# Side-chain changes in a nanobody against a phosphomevalonate dehydratase small subunit-like domain

The target was a phosphomevalonate dehydratase small subunit-like domain-containing protein, possibly represented by just one domain: MKMKGRIVNGGNASGQAVVLDVPFSFIGDFDPNSGKITIPNHSMFGQSIAGRILVCPTGKGGTIAPFIAYEAMKKGNAPAAILCREADPILCESALAIDIPMLDSFDEDLYGMIENGQSVSIENDDVSVNE

The starting binder was a 125-residue nanobody: QVQLQESGGGLVQAGGSLRLSCAASGRTFSIFAVGWFRQAPGKEREFVATIFWRNGNTYYTDSVKGRFTISRDNAKNTVYLQMNSLKPDDTAVYYCAATEDEDADTIEAEDYSYWGQGTQVTVSS

Predicted structure:
């Protein structure tokens, strides 16, 4: 299955999807020392996003987020890419700081196309969901 | 509502240590972050450190990195600021502050809704 998004930060990546249904912040929703989601009472709590494709509706939080993302990258715990419905400025800054692909504003329903754990490939503005 | 009370300030010689405490009461389960700020005479209040309630992540202003450690005792709803290797330039009134807003920019004082009354730290040469 394929879809196109708007490039927020360009590049190529592939990995398994981790799908969130709530806004994401590297500050409050993520542990840079483990790469794991820390959203309380969420089905993805404790799931690592390290080297995976993070899918979320949008970002949130303040200007510390890019620094936390950078610390995660130095430890090998950053995600490989971010796909979202609508980019948030802080999440954009985080993706830029760690230089990972980020896309938003897809031509298909992102959540109708990608399920948690599916293999996803990103090539510029093209997103392919494998099997 | 959240109430905050600082303690542990005092007079210390340069190179010494102090530990500040910030006891939180009220609706403490709703806290997103607690920050420490400081204000020297004639200066604007400046950010020192923050700790995030949910996951324990911390962040420090550059001038205190490696010397100050912020921590939390969950059982006591208390945040600590361990200040080591104190310098005369650290002399200030230290305030703890809390926010419930997950969108807060926790380095900005105006993004905090609850404030303690402050505790004086004086570092003599």
């Amino acid at each position: 299955m394929k879809m196109k998004g708007r490039i927020v930060n360009g590049g190529n990546a592939s990995g398994q999807a981790v799908v969130l249904d709530v806004p994401f912040s590297f500050i409050g929703d993520f542990d840079p020392n483990s790469g794991k989601i820390t959203i309380p009472n969420h089905s993805m709590f404790g799931q690592s996003i390290a080297g995976r494709i993070l899918v979320c509706p949008t970002g949130k939080g303040g200007t510390i987020a890019p620094f936390i993302a950078y610390e995660a990258m130095k430890k090998g715990n950053a995600p490989a890419a971010i796909l979202c419905r609508e980019a948030d400025p802080i999440l954009c800054e985080s993706a830029l700081a760690i230089d990972i692909p980020m896309l938003d504003s897809f031509d298909e329903d992102l959540y109708g196309m990608i399920e948690n754990g599916q293999s996803v490939s990103i090539e510029n503005d093209d997103v392919s969901v494998n099997e | 509502q959240v109430q905050l009370q600082e303690s542990g300030g005092g007079l210390v010689q340069a190179g010494g240590s102090l530990r500040l405490s910030c006891a939180a009461s009220g609706r403490t389960f709703s806290i997103f972050a607690v920050g420490w700020f400081r204000q020297a005479p004639g200066k604007e209040r400046e950010f020192v450190a923050t700790i995030f309630w949910r996951n324990g992540n911390t962040y420090y202003t550059d001038s205190v990195k490696g010397r100050f450690t912020i921590s939390r005792d969950n059982a006591k709803n208390t945040v600590y600021l361990q200040m080591n290797s104190l310098k005369p330039d650290d002399t200030a009134v230290y305030y703890c502050a809390a926010t419930e807003d997950e969108d807060a920019d926790t380095i900005e004082a105006e993004d905090y809704s609850y404030w303690g009354q402050g505790t004086q730290v004086t570092v003599s040469s």

The site consisted mostly of loops. One target stretch ran from Ser25 to Phe30, with Pro32, Thr38 and Pro40 nearby. Another ran from Lys60 through Gly61 and Gly62 to Thr63, leading to the helical residues Ile64, Phe67 and Ile68. The nanobody approached chiefly through its CDR2 and CDR3 loops. Residues are numbered sequentially along each chain, without an antibody numbering scheme.

Every structure and binding outcome described here was computed, and none was measured. Each variant was made from the running best, initially the starting binder, and compared with it.

## Arg54Tyr

The model suggested that Arg54Tyr left affinity far lower than before. In CDR2, Arg54 had formed a salt bridge with target Asp29 and rested against target Pro40, although it also lay near the like charge of target Lys60. The variant had no reliable placement on the target. A neutral, rigid ring probably suited this spot less well than a long, flexible cation. The starting binder remained the running best.

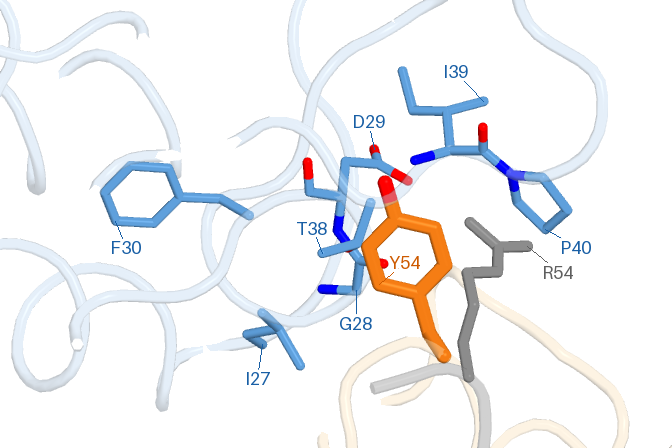
Arg54Tyr overlaid on the earlier pose near target Asp29 and Pro40, with the old side chain gray, the new one orange and target residues blue. Dashes in these pictures mark polar contacts in a single prediction; a bond that most other predictions lack is treated as absent in the text.

## Thr58Tyr + Tyr59Trp

Put simply, Thr58Tyr + Tyr59Trp was predicted to make the binder stick more tightly. CDR2 position 58 only grazed target Ile68, before and after. Tyr59 had lain against target Ile64 and Phe67, and the larger tryptophan reached Ile68 as well. Wider coverage of this hydrophobic patch was a plausible cause, though this variant could not separate the two changes. Binder Arg54 meanwhile lost both its salt bridge and its proximity to target Lys60. Both changes were carried forward.

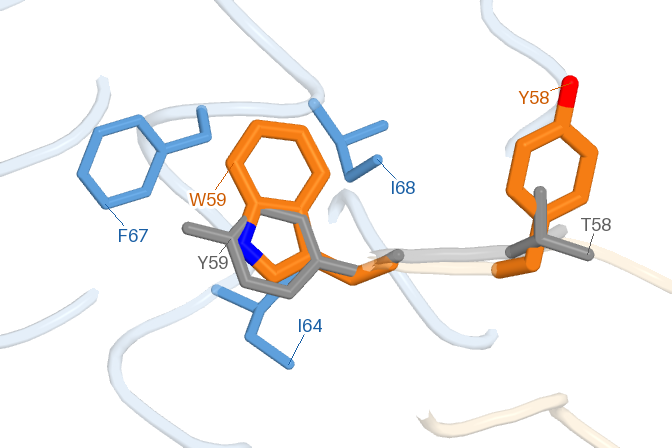
Thr58Tyr + Tyr59Trp beside target Ile64, Phe67 and Ile68.

## Phe32Tyr

Phe32Tyr improved predicted binding. In CDR1, Phe32 had packed against target Gly28, whereas tyrosine only brushed Ser25 and Gly28. A hydroxyl might suit the polar edge of a loop, but these lighter contacts did not explain the gain. The variant became the running best.

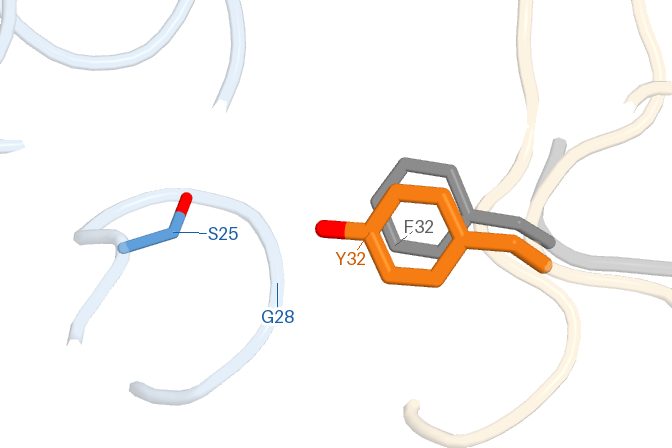
Phe32Tyr beside target Ser25 and Gly28.

## Ile107Gln

For the Ile107Gln variant, the computed strength of binding shrank sharply. Both side chains lay against target Ile64 from CDR3, but a polar amide was presumably a poorer partner for that hydrocarbon surface. Binder Asp105 also lost its hydrogen bond to the backbone of target Thr63, and binder Asn57 its packing against target Ile27. The Arg54 salt bridge returned, along with the nearby like charge, without rescuing the variant. Ile107 was retained.

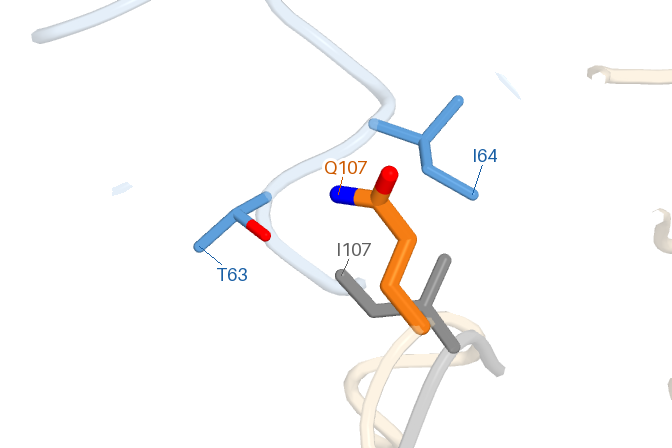
Ile107Gln beside target Thr63 and Ile64.

## Ala104His

The model indicated that Ala104His left affinity much lower. Ala104, in CDR3, had made a backbone-to-backbone hydrogen bond with target Gly62, and the variant could not be placed with confidence. Such a bond requires two main chains to approach closely, which a bulkier side chain may have hindered by altering the loop's shape. Alanine stayed.

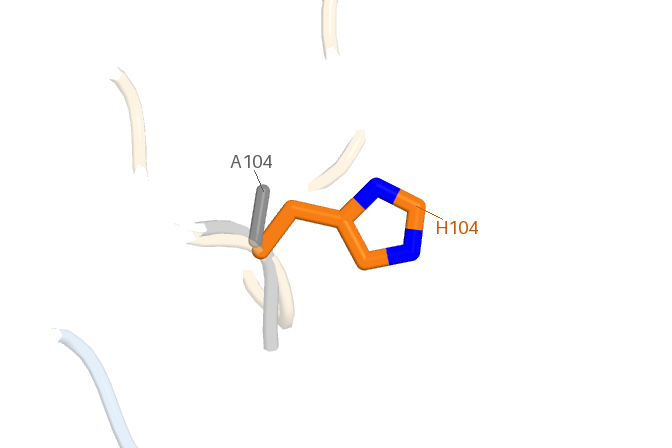
Ala104His, with no target residue close enough to be drawn.

## Trp59Tyr

Trp59Tyr was expected to make the binder stick less tightly. Tyrosine kept the contacts with target Ile64 and Phe67 but fell short of Ile68. Binder Asn57 also lost its packing against target Ile27, and binder Ala104 its backbone bond. Because Tyr58 remained in place, this reversal supported a contribution from the tryptophan itself, which was kept.

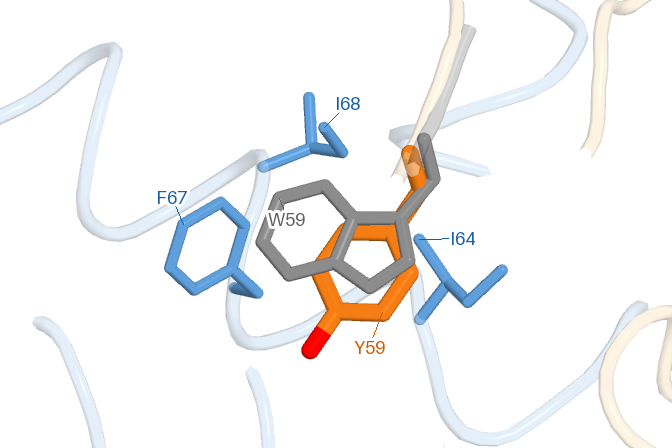
Trp59Tyr beside target Ile64, Phe67 and Ile68.

## Asp103Ser

Asp103Ser weakened binding in the model. Asp103, in CDR3, had formed a hydrogen bond with the backbone of target Gly61, while the shorter serine made only glancing contact with Lys60 and Gly61. Binder Glu102 also came near the like charge of target Asp29. Serine may have filled this space less well, although the contacts did not single out a cause. The running best stood.

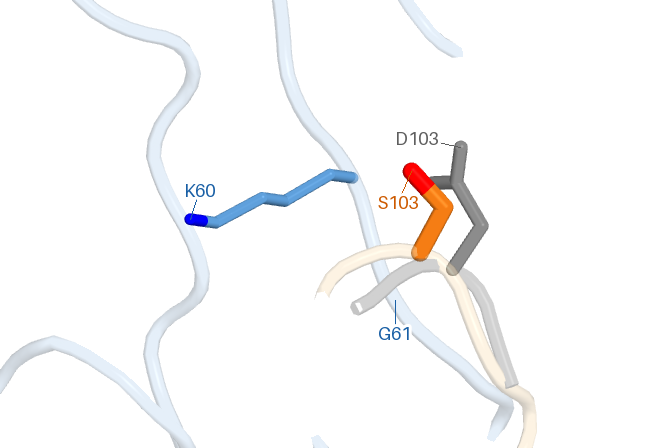
Asp103Ser beside target Lys60 and Gly61.

## Asp105Ser

For the Asp105Ser variant, predicted binding strength fell steeply. Asp105 had nestled against target Gly62 and Thr63, hydrogen-bonding to both the backbone and the side chain of the threonine. No dependable pose emerged with serine. A carboxylate can accept several hydrogen bonds at once, and a short hydroxyl side chain probably could not reproduce this CDR3 anchor. The change was dropped.

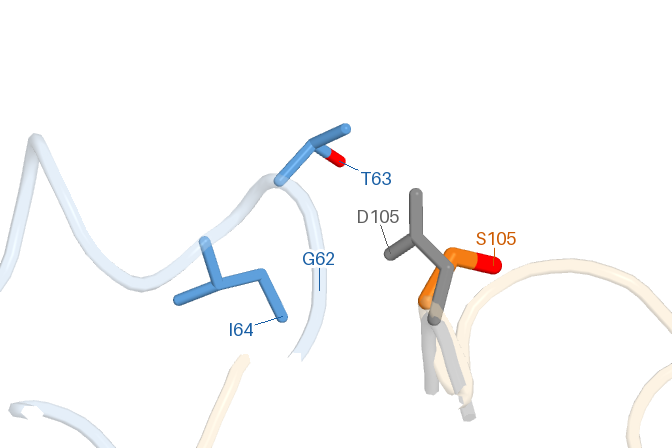
Asp105Ser beside target Gly62, Thr63 and Ile64.

## Asn57Ser

The model suggested that Asn57Ser left affinity far below that of the running best. Asn57, in CDR2, had bonded to the backbone of target Ile27 and Phe30 and packed against Ile27. The variant's position on the target was uncertain. An amide can donate and accept hydrogen bonds, and serine likely lacked the reach to bridge both backbone sites. Asn57 was retained.

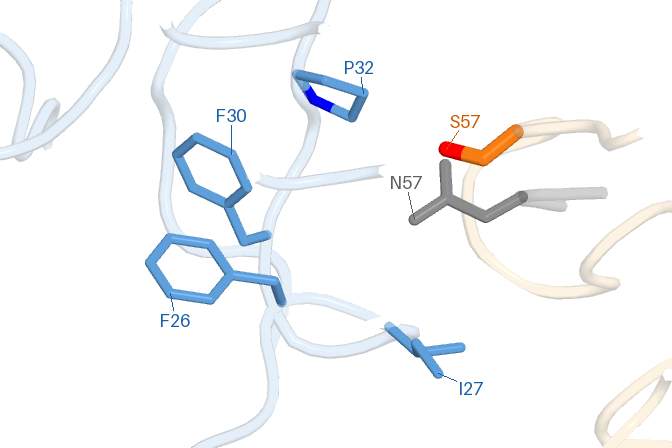
Asn57Ser beside target Phe26, Ile27, Phe30 and Pro32.

## Phe52Lys + Asp103Asn

Put simply, Phe52Lys + Asp103Asn was predicted to loosen the binder's hold greatly. Phe52, in CDR2, had rested on target Ile27, and Asp103 had bonded to the backbone of target Gly61. The variant yielded no trustworthy complex. Placing a charge against isoleucine was a plausible liability, but this variant could not apportion the loss between the changes. Neither was kept.

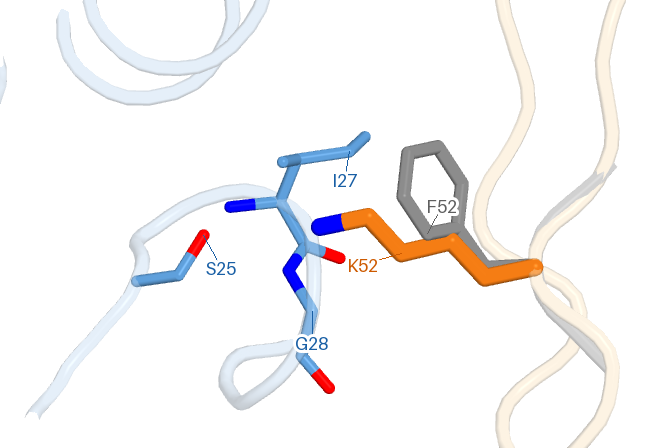
Phe52Lys overlaid on the earlier pose near target Ser25, Ile27 and Gly28.

## Tyr32Phe + Trp59Tyr

Tyr32Phe + Trp59Tyr greatly weakened modelled binding. Phe32 skimmed target Ile27 and Gly28 instead of Ser25 and Gly28, and Tyr59 again missed target Ile68. Within the binder, Asn55 gained packing against target Gly28, but Asn57 lost its packing and Ala104 its backbone bond. The decline exceeded that from Trp59Tyr alone, consistent with a benefit from Tyr32. The running best was unchanged.

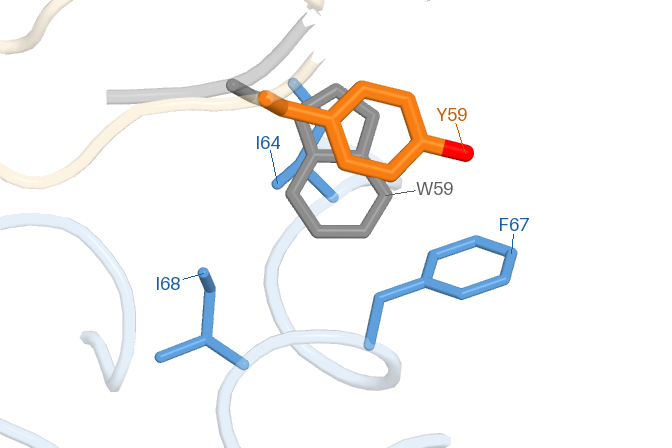
Trp59Tyr, from the variant also carrying Tyr32Phe, beside target Ile64, Phe67 and Ile68.

## Trp59Tyr + Ala104Tyr

For the Trp59Tyr + Ala104Tyr variant, the expected strength of binding dropped markedly. Position 59 gave up target Ile68, while Tyr104 lost the backbone bond to target Gly62 and found no lasting contact. Binder Asp103 lost its hydrogen bond too, and Asn57 its packing, although Asn55 gained contact with target Gly28. The loss was larger than with Trp59Tyr alone, again suggesting that position 104 tolerated a ring poorly. Both changes were discarded.

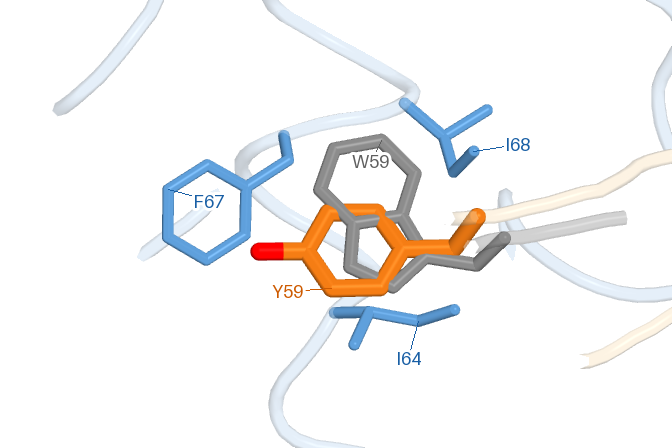
Trp59Tyr, from the variant also carrying Ala104Tyr, beside target Ile64, Phe67 and Ile68.

## Phe52Val

The model indicated that Phe52Val left affinity higher than before. Valine preserved the hydrophobic contact with target Ile27, although binder Asn57 no longer packed there. Binder Arg54 gained a hydrogen bond to the backbone of target Gly28 and recovered its salt bridge with Asp29, while again lying near Lys60. The smaller side chain may have allowed CDR2 to settle more favorably against the target loop. This variant became the running best.

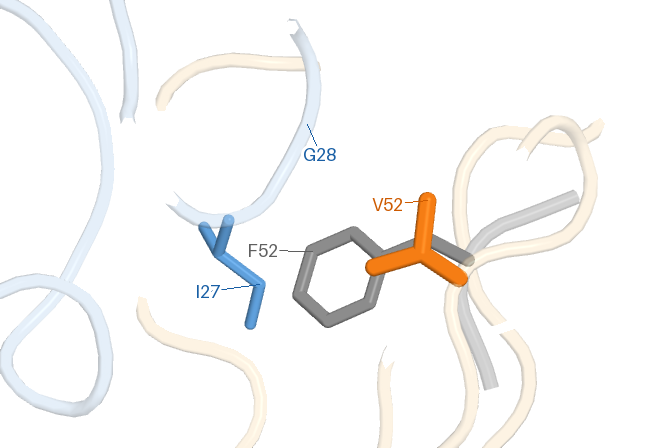
Phe52Val beside target Ile27 and Gly28.

## Trp59Tyr with Val52 present

Trp59Tyr was now predicted to leave the binder sticking about as tightly as before. In this running best, tryptophan packed only against target Ile64 and Phe67, and tyrosine did the same. Its earlier advantage may therefore have depended on reaching Ile68. Binder Val52 and Ile107 lost their packing contacts, with little apparent cost. Without a gain, Trp59 stayed.

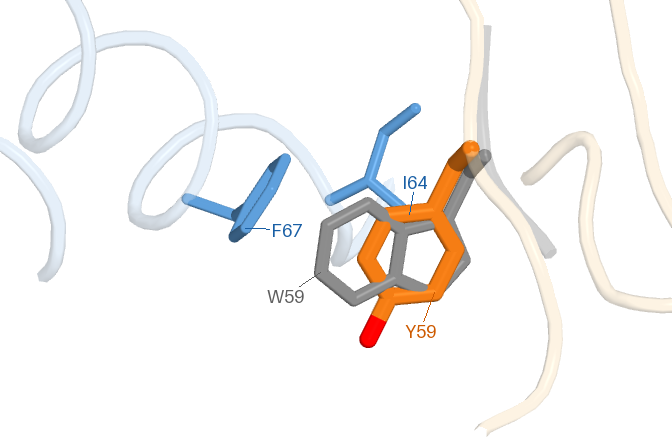
Trp59Tyr beside target Ile64 and Phe67.

## Trp59Asp

Trp59Asp severely weakened predicted binding. The ring that had covered target Ile64 and Phe67 gave way to a small carboxylate, and no convincing pose remained. This patch had accepted two different aromatic residues, but probably offered nothing to repay stripping water from a charge. The change was rejected.

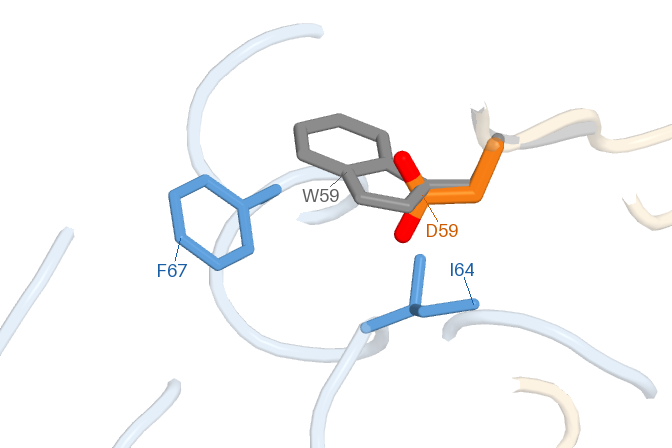
Trp59Asp overlaid on the earlier pose near target Ile64 and Phe67.

## Asn57Gly + Tyr58Trp

For the Asn57Gly + Tyr58Trp variant, computed binding strength shrank greatly. Glycine removed the side chain that had bonded to the backbone of target Ile27 and Phe30, while tryptophan enlarged a residue that had scarcely met target Ile68. The complex could not be modelled reliably. Losing the amide fitted the Asn57Ser result, but a cost from Trp58 could not be excluded. Neither change was adopted.

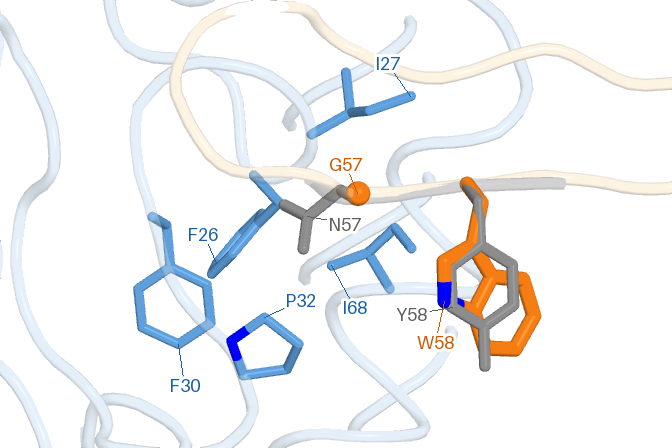
Asn57Gly + Tyr58Trp overlaid on the earlier pose near target Ile27, Phe30 and Ile68.

## Asp103Asn

The model suggested that Asp103Asn left affinity roughly where it was. Asparagine lost the hydrogen bond to target Gly61 and only lightly touched Lys60, Gly61 and Gly62. Neither that bond nor the charge therefore seemed essential here. Size may have mattered more, since serine had fared worse, though in a different background. The result also cast suspicion on Lys52 in the earlier paired change. Asp103 was kept.

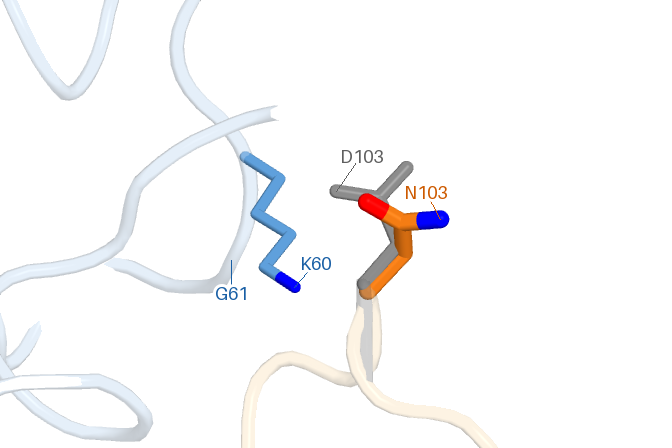
Asp103Asn beside target Lys60 and Gly61.

## The resulting design and the target's preferences

The best design overall carried Phe32Tyr + Phe52Val + Thr58Tyr + Tyr59Trp: QVQLQESGGGLVQAGGSLRLSCAASGRTFSIYAVGWFRQAPGKEREFVATIVWRNGNYWYTDSVKGRFTISRDNAKNTVYLQMNSLKPDDTAVYYCAATEDEDADTIEAEDYSYWGQGTQVTVSS

It was predicted to bind far better than the starting binder, with a confidently modelled interface. In this complex, binder Tyr32 packed against target Gly28 and formed a hydrogen bond with its backbone, offering a possible reason for the earlier gain.

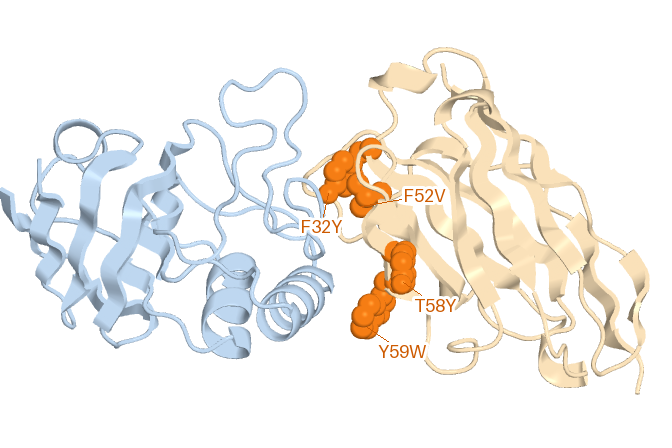
The whole final complex, with the target pale blue, the binder pale orange and side chains that differ from the start as orange spheres.

The predictions favored polar side chains matched to the target's exposed loop backbone. In CDR2, Asn57 bridged target Ile27 and Phe30, and Arg54 suited the surroundings of target Asp29 and Pro40, although its salt bridge did not consistently track the outcome. In CDR3, Asp105 gripped target Thr63, and a small Ala104 accompanied the backbone pairing with target Gly62. Position 103 accepted aspartate or asparagine, and CDR1 position 32 did better with tyrosine than phenylalanine. Binder Asn55 bonded to the target's Ile27–Phe30 loop and Thr38, and binder Glu102 paired with target Lys60, but neither was varied.

On the hydrophobic surfaces, the predictions favored a compact valine at binder position 52 against target Ile27, isoleucine at 107 against target Ile64, and an aromatic ring at 59 across target Ile64 and Phe67. Tryptophan held the advantage there when it also reached Ile68, while the separate value of binder Tyr58 remained unknown. The predictions argued against putting charges or amides on these nonpolar contacts, shortening binder residues 57, 103 or 105, and introducing rings at 54 or 104.